Swapping side chains on a nanobody against a bacterial glutaredoxin

An aspartate on one of the target's helices carries its negative charge next to a leucine and an arginine, putting acidic, oily and basic chemistry within reach of a single binder loop. The target is a bacterial glutaredoxin family protein, and the binder is a 124-residue nanobody.

Target sequence: MQQGNERVVVYGADWCGVTTGTLRHLDQIGVPYDYVDVDQDAAASQWVKDQNKGKELKPTLDIEGEVLSAPRDYMLDDALKRHGILA

Starting nanobody: QVQLQESGGGLVQPGGSLRLSCAASGRTSSILGMGWFRQAPGKGREFVASIDGDDGSTDYTDSVKGRFTISRDNAKNTMYLQMNNLKPEDTATYYCARSGRIKFSRSEEEVKHWGQGTQVTVSS

In silico complex, binder last:
């Protein structure tokens, strides 16, 4: 689900430490993103559940259509490289 | 989509005070940075003040330090700029700005959403 105009969309919640950690990582490596708070967006919440067998895993990332659920930083960086977002 | 609406601008005498408000609606979040820029006629838009999303750290341009205070009320999705001891050089259109990042950058190119602006005029 594309939200806004960035190549990376992060679905999560403000209270979620794993979400915040992922956002900090993206900020540190200079990768822009759109952030969607699923507590304030029922359609986004449902979409996340649909991607994760009914579970609202946080964060869930959409990287140009590739969906990653709570990825470790290494897995996230590898996906970003495959999409040409990281060198 | 996020909408930002400023209010609280107006005409005030030098030495006076105003409090600007920026109400955020739509897909809002307190984890991303917010701030204020201003633009005087014939000049570029300049950074005024910011508040970061994660720890609430504030930043101010030198010309407003000690006079302006930025704050926010996350329950109301509203950011404030208290402007005291106003000077004629503070006259400008003030814009609410929301970052796409947790830390707010002084660079206007990194602003994700802009408000429509509110006029502040400081004149005798």
């Amino acid at each position: 689900m594309q939200q806004g105009n960035e190549r990376v969309v992060v679905y999560g919640a403000d209270w979620c430490g794993v979400t915040t950690g992922t956002l900090r990582h993206l900020d540190q490596i200079g990768v822009p993103y759109d952030y969607v708070d699923v507590d304030q967006d029922a359609a986004a919440s449902q979409w996340v559940k649909d991607q994760n067998k009914g579970k609202e895993l946080k964060p869930t990332l959409d990287i140009e259509g590739e969906v990653l659920s709570a990825p470790r930083d290494y897995m996230l960086d590898d996906a970003l490289k495959r999409h040409g977002i990281l060198a | 989509q996020v909408q930002l609406q400023e209010s609280g601008g107006g005409l005030v005498q030098p030495g006076g005070s105003l409090r600007l408000s920026c109400a955020a609606s739509g897909r809002t979040s307190s984890i991303l940075g917010m701030g204020w820029f201003r633009q005087a006629p014939g000049k570029g838009r300049e950074f005024v003040a910011s508040i970061d999303g994660d720890d609430g750290s504030t930043d101010y341009t030198d010309s407003v330090k000690g006079r302006f205070t930025i704050s926010r009320d996350n329950a109301k999705n509203t950011m404030y700029l208290q402007m005291n001891n106003l000077k004629p050089e503070d006259t400008a259109t003030y814009y609410c700005a929301r970052s796409g990042r947790i830390k707010f950058s002084r660079s206007e190119e990194e602003v994700k959403h802009w408000g429509q602006g509110t006029q502040v005029t400081v004149s005798s």

All structures and binding outcomes here are predictions, with no measured affinities behind them. Residues are numbered sequentially along each chain, not by an antibody scheme.

At the start, the binder's CDR3 loop meets that helix at Leu23, Arg24 and Asp27, while CDR1 lies against the target's Asp14 and Tyr35. Each candidate is built from the best design so far, the incumbent, and compared with it.

1. Problem: What do R27S, T28D and S30G do to CDR1? Solution: Predicted affinity decreases, and the candidate has no reliable placement. In the incumbent, binder Arg27 hydrogen-bonds to the target's Gln3 and forms a salt bridge with Asp41, while binder Ser30 hydrogen-bonds to Asp14. Serine lacks arginine's reach and charge, and glycine has no hydroxyl. Binder Thr28 grazes the target's Asp37 and Gln40, so an acid there may also be repelled.

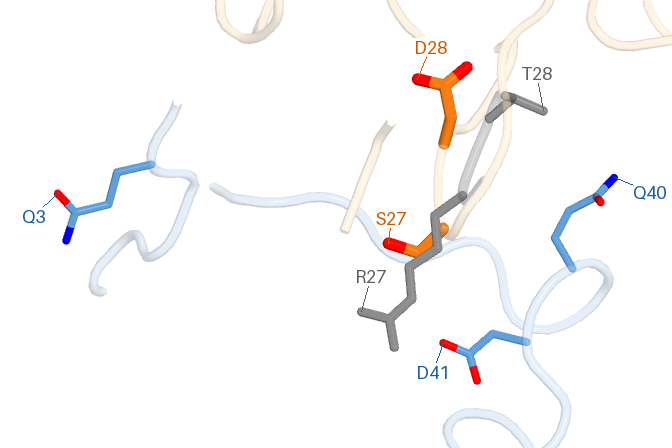
R27S and T28D near the target's Gln3, Gln40 and Asp41, with old side chains gray, new ones orange and target residues blue. In every panel, a dashed line is a polar contact in that particular model; the description keeps to bonds found in a majority of the models.

2. Problem: How does G26S in CDR1 fare alongside R101V in CDR3? Solution: The calculation strongly disfavors the pair and cannot settle on a pose. Binder Gly26 has no lasting contact, but Arg101 rests against the target's Asp27 and pairs with its charge. Valine cannot form that salt bridge, which makes it the likelier cause, although losing glycine's flexibility could matter too.

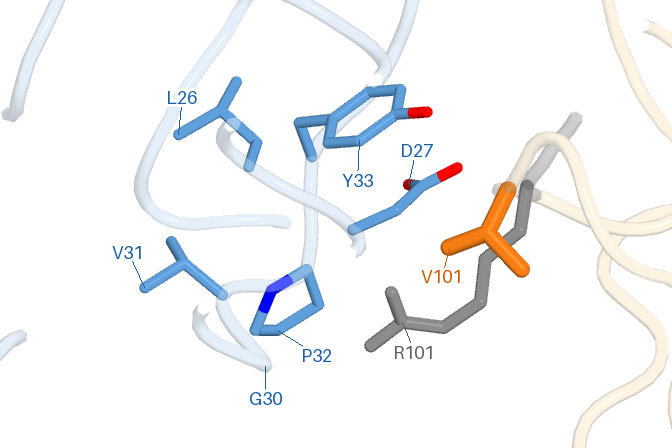
R101V with the target's Leu26, Asp27 and Tyr33.

3. Problem: What about L32V in CDR1, with R101I and K112L in CDR3? Solution: Predicted affinity decreases sharply. Binder Leu32 only brushes the target's Tyr33 and Tyr35, whereas Arg101 forms a salt bridge with Asp27, and Lys112 with Glu6 and Asp34. Hydrocarbon side chains offer these acids no countercharge. That may be why no dependable complex emerges, but the swaps cannot be judged separately.

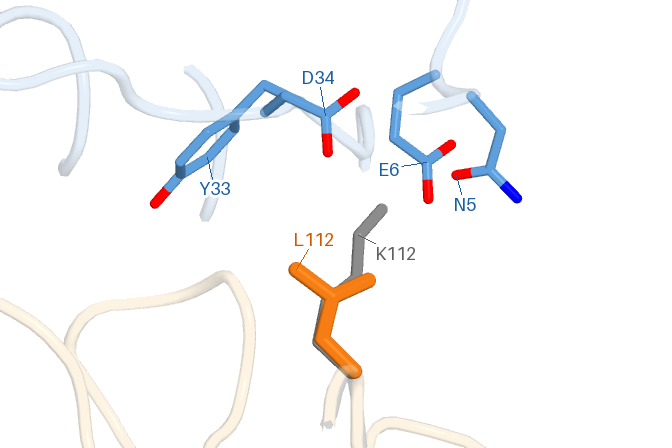
K112L, laid onto the incumbent's pose, near the target's Glu6, Tyr33 and Asp34.

4. Problem: Does the binder gain from S30T and L32G in CDR1, plus D54S in CDR2? Solution: This candidate is heavily disfavored by the calculation, and its position is uncertain. Threonine keeps a hydroxyl but adds a methyl where binder Ser30 meets the target's Asp14. Glycine removes Leu32's side chain and may loosen the loop. Serine gives up Asp54's salt bridge to the target's Arg24. No single swap can be blamed.

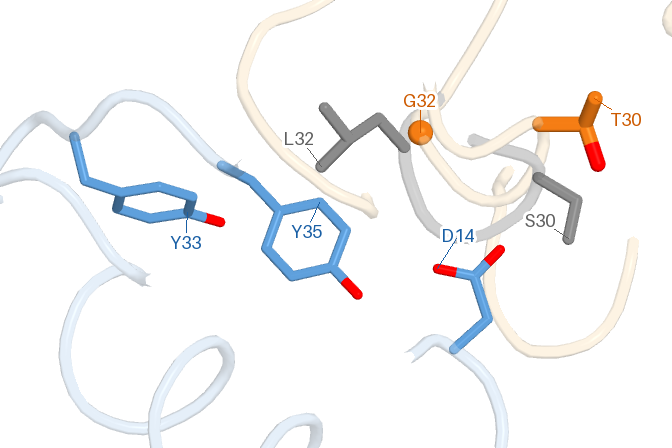
S30T and L32G, laid onto the incumbent's pose, with the target's Asp14, Tyr33 and Tyr35.

5. Problem: What happens with I102R alone, in CDR3? Solution: There is a large decrease in predicted affinity, with no trustworthy pose. Binder Ile102 nestles against the target's Leu23 and Arg24, and its backbone hydrogen-bonds to Asp27. That nearby acid might seem to invite an arginine, but the side chain faces a leucine and another positive charge. The spot probably suits a compact hydrocarbon better.

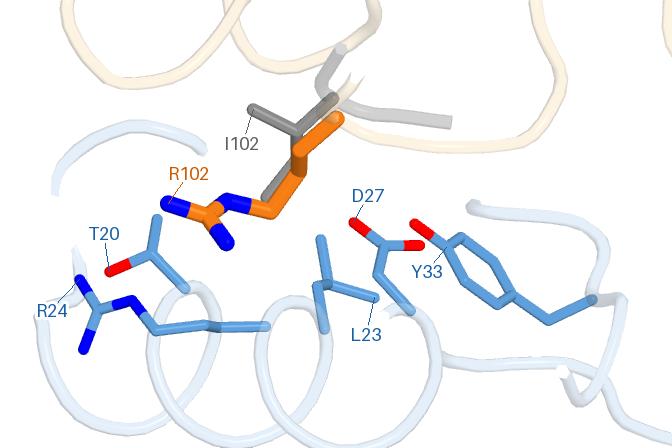
I102R among the target's Leu23, Arg24 and Asp27.

6. Problem: How do S30N in CDR1 and I102F and K112A in CDR3 work together? Solution: Predicted affinity decreases steeply, and the binder finds no clear seat. Phenylalanine keeps position 102 hydrophobic, but its rigid ring may crowd the target's Leu23 and Arg24. Asparagine changes the hydrogen-bonding geometry at the target's Asp14, and alanine removes the charge facing Glu6 and Asp34. Any of these could contribute.

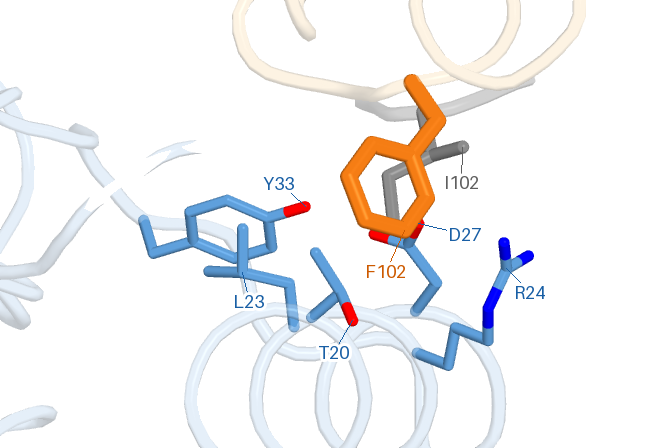
I102F with the target's Leu23, Arg24, Asp27 and Tyr33.

7. Problem: What follows from D54S in CDR2, with I102L and K112P in CDR3? Solution: Predicted affinity increases, and all three swaps enter the new incumbent. Leu102 keeps isoleucine's packing against the target's Leu23 and Arg24, along with the backbone bond to Asp27. Ser54 and Pro112 make no persistent contact, so the salt bridges at those positions disappear. Binder Arg27 now leans on the target's Gln3 and hydrogen-bonds to its backbone. Leucine's different branching may fit the helix better, but the contacts don't readily explain the gain.

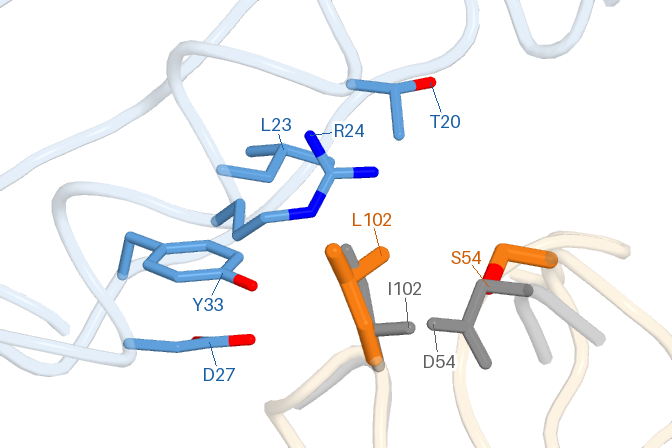
I102L and D54S with the target's Leu23, Arg24 and Asp27.

8. Problem: What does P112K, a return to the original CDR3 residue, do? Solution: The calculation favors it, so lysine carries forward. Where proline made no lasting contact, Lys112 forms salt bridges with the target's Glu6 and Asp34 and hydrogen-bonds to the backbone of Tyr33. Binder Gly100 also gains a backbone hydrogen bond to Tyr33, while Arg27 loses its bond to Gln3's backbone. Lysine is evidently dispensable for a pose, but its flexible, positive tip appears to suit this acidic patch.

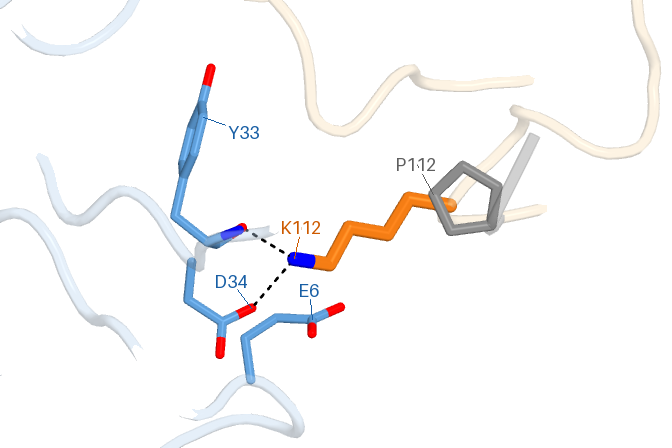
P112K beside the target's Glu6, Tyr33 and Asp34.

9. Problem: How does the incumbent respond to R27N and S30N in CDR1 and L102Y in CDR3? Solution: Predicted affinity decreases greatly, leaving the binding mode unresolved. Asparagine is probably too short to copy binder Arg27's packing against the target's Gln3 and Val36, and it may disturb position 30's bonds to Asp14. Tyrosine brings a large ring to the Leu23 and Arg24 surface. Like phenylalanine, it arrives with other swaps, so the case against aromatics is only suggestive.

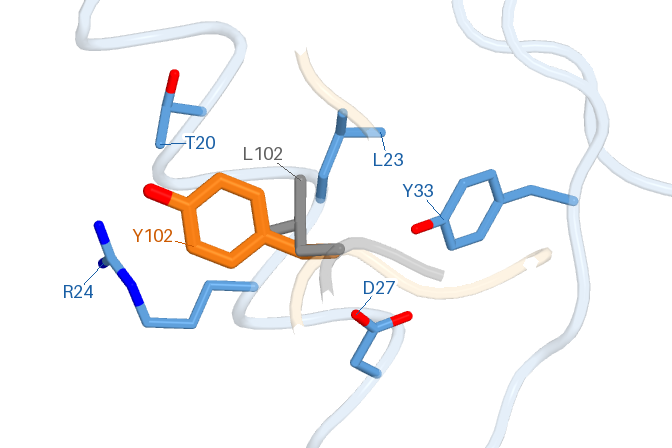
L102Y with the target's Leu23, Arg24, Asp27 and Tyr33.

10. Problem: What is the effect of E110D in CDR3? Solution: Predicted affinity is essentially unchanged, and the incumbent stays. Neither glutamate nor aspartate holds a contact with the target here, so shortening the side chain while keeping its charge plausibly matters little. Elsewhere, binder Arg27 gains a salt bridge with the target's Asp41, without a clear overall benefit.

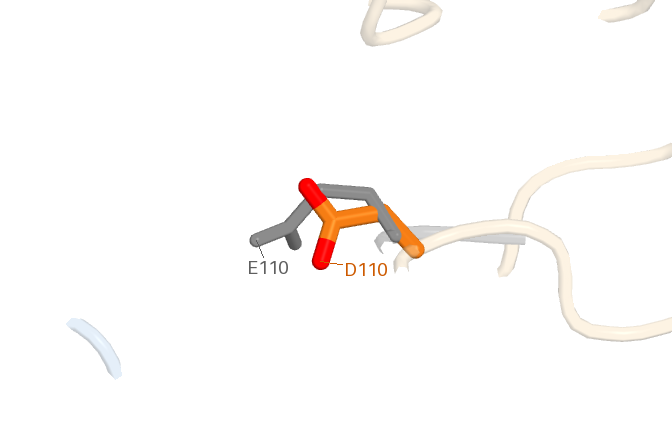
E110D, with no target residue close enough to be drawn.

11. Problem: Where do R27S and I31Y in CDR1, with L102I in CDR3, lead? Solution: The combination is strongly disfavored by the calculation, with no convincing pose. Binder Ile31 fits against the target's Asp14, Leu23 and Tyr35, where tyrosine may be too bulky. Serine shortens position 27's reach toward the target's Gln3 and Val36. Isoleucine at 102 already worked in the starting model, so the CDR1 swaps are the stronger suspects.

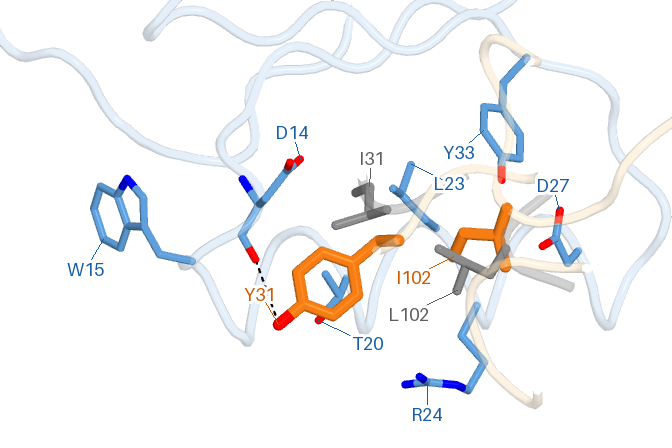
L102I and I31Y with the target's Asp14, Trp15, Leu23 and Arg24.

12. Problem: How does K112R in CDR3 compare? Solution: Predicted affinity decreases. Arg112 keeps the salt bridges to the target's Glu6 and Asp34 and lies against Glu6, but it lacks lysine's hydrogen bond to the Tyr33 backbone. Binder Arg27 also stops packing against the target's Gln3. Charge seems to be only part of the job: lysine's small tip may reach the backbone more easily than arginine's broad, flat one.

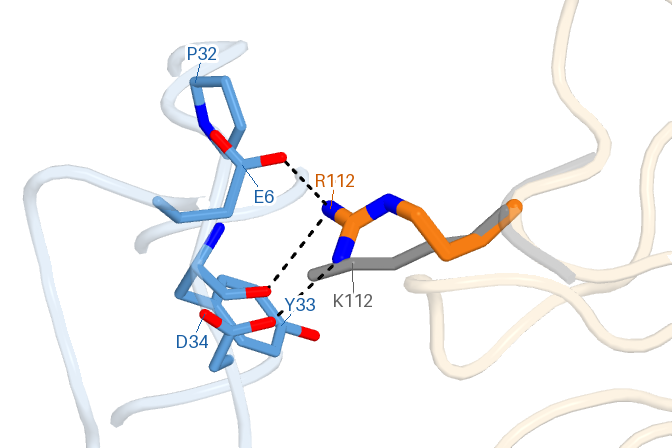
K112R near the target's Glu6, Tyr33 and Asp34.

13. Problem: What comes of the neighboring CDR2 swaps S54D and D55S? Solution: The pair is favored by the calculation and becomes the incumbent. Neither old residue has a sustained contact, and neither does the new Ser55. The restored Asp54 just grazes the target's Arg24, without its original salt bridge. Moving the negative charge toward that arginine may help, but such light contact explains little, and neither swap is tested alone.

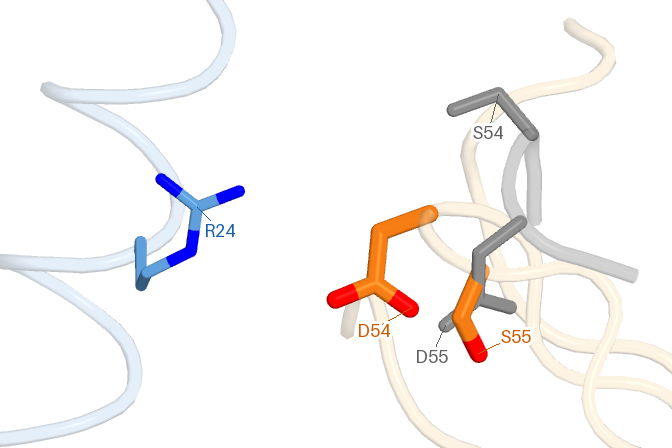
S54D and D55S near the target's Arg24, with the old binder laid onto the new pose.

14. Problem: What does L32R do in CDR1? Solution: Predicted affinity decreases markedly, and the complex is no longer well defined. Binder Leu32 only skims the target's Tyr33, so lost contacts hardly account for this. Leucine may instead support the shape of CDR1, a role that a long, charged side chain would fill poorly. That would also fit the candidates carrying valine or glycine here.

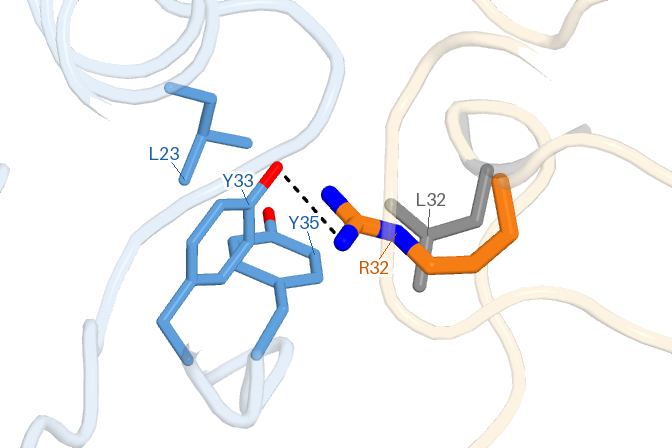
L32R with the target's Leu23, Tyr33 and Tyr35.

15. Problem: How does G100Y in CDR3 fare? Solution: The calculation disfavors it by a wide margin and yields no credible placement. Binder Gly100 hydrogen-bonds through its backbone to the target's Tyr33. Having no side chain lets glycine approach closely and adopt unusual backbone angles, so a tyrosine may either collide with the target or reshape the loop.

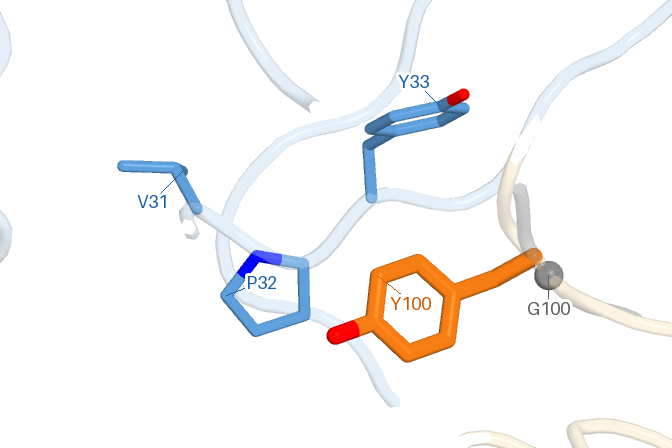
G100Y near the target's Val31, Pro32 and Tyr33.

16. Problem: What about G100L together with K112S, both in CDR3? Solution: Again predicted affinity decreases sharply, and the pose is in doubt. Leucine adds bulk where Gly100 approaches the target's Tyr33. Serine is too short and neutral to replace Lys112's bonds to Glu6, Asp34 and the Tyr33 backbone. Since the binder keeps a pose with proline at 112, crowding at 100 is the likelier main cause, though it is not isolated here.

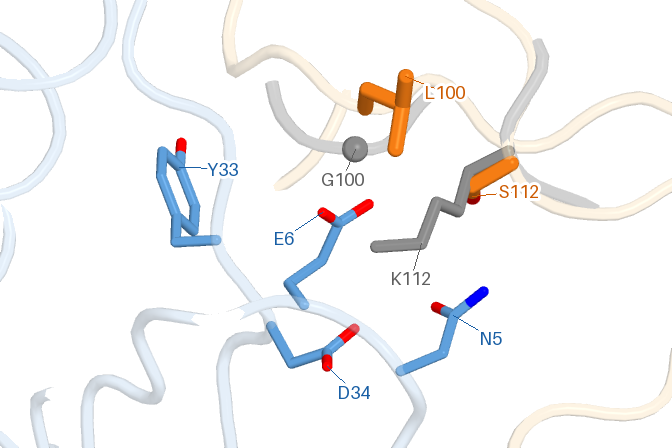
K112S and G100L, laid onto the incumbent's pose, with the target's Glu6, Tyr33 and Asp34.

The best design overall is candidate 13, which differs from the start only by D55S and I102L. Its predicted affinity is much higher than the starting nanobody's, and its modelled interface is moderately confident.

Final nanobody: QVQLQESGGGLVQPGGSLRLSCAASGRTSSILGMGWFRQAPGKGREFVASIDGDSGSTDYTDSVKGRFTISRDNAKNTMYLQMNNLKPEDTATYYCARSGRLKFSRSEEEVKHWGQGTQVTVSS

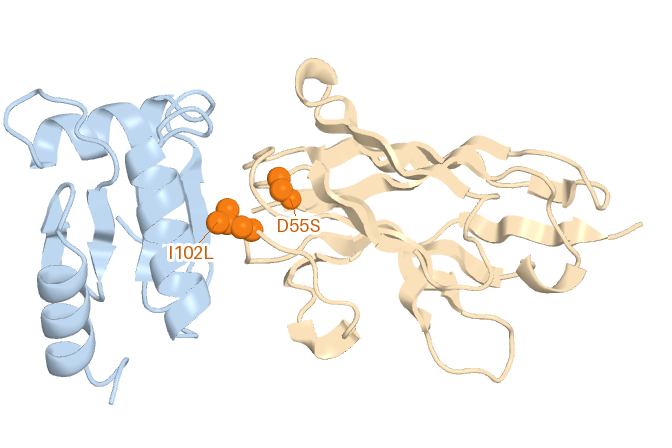
The whole final complex, with the target pale blue, the binder pale orange and the side chains that differ from the start as orange spheres.

So what does this target want? In CDR3, the predictions favor a compact hydrophobic residue at 102 against the target's Leu23 and Arg24, with leucine in the best design. They favor lysine at 112, over arginine or proline, to meet Glu6, Asp34 and the Tyr33 backbone, and glycine at 100 beside Tyr33. The best model also keeps Arg101 paired with the target's Asp27.

In CDR1, it keeps Arg27 reaching the target's Gln3, Val36 and Asp41, and Thr28 hydrogen-bonding to Gln40. Small hydroxyl side chains at 29 and 30 bond to Asp14, and Ile31 fits against Leu23 and Tyr35. Support for these choices and for Arg101 comes from modelled contacts and combined swaps. The predictions also favor keeping Leu32, despite its light contact, and an acid at 54 with serine at 55.

The clearest things to avoid, by these calculations, are arginine at 32 or 102 and bulk at 100. More tentatively, they argue against aromatic rings at 31 or 102 and against removing the positive charges that face the target's acids.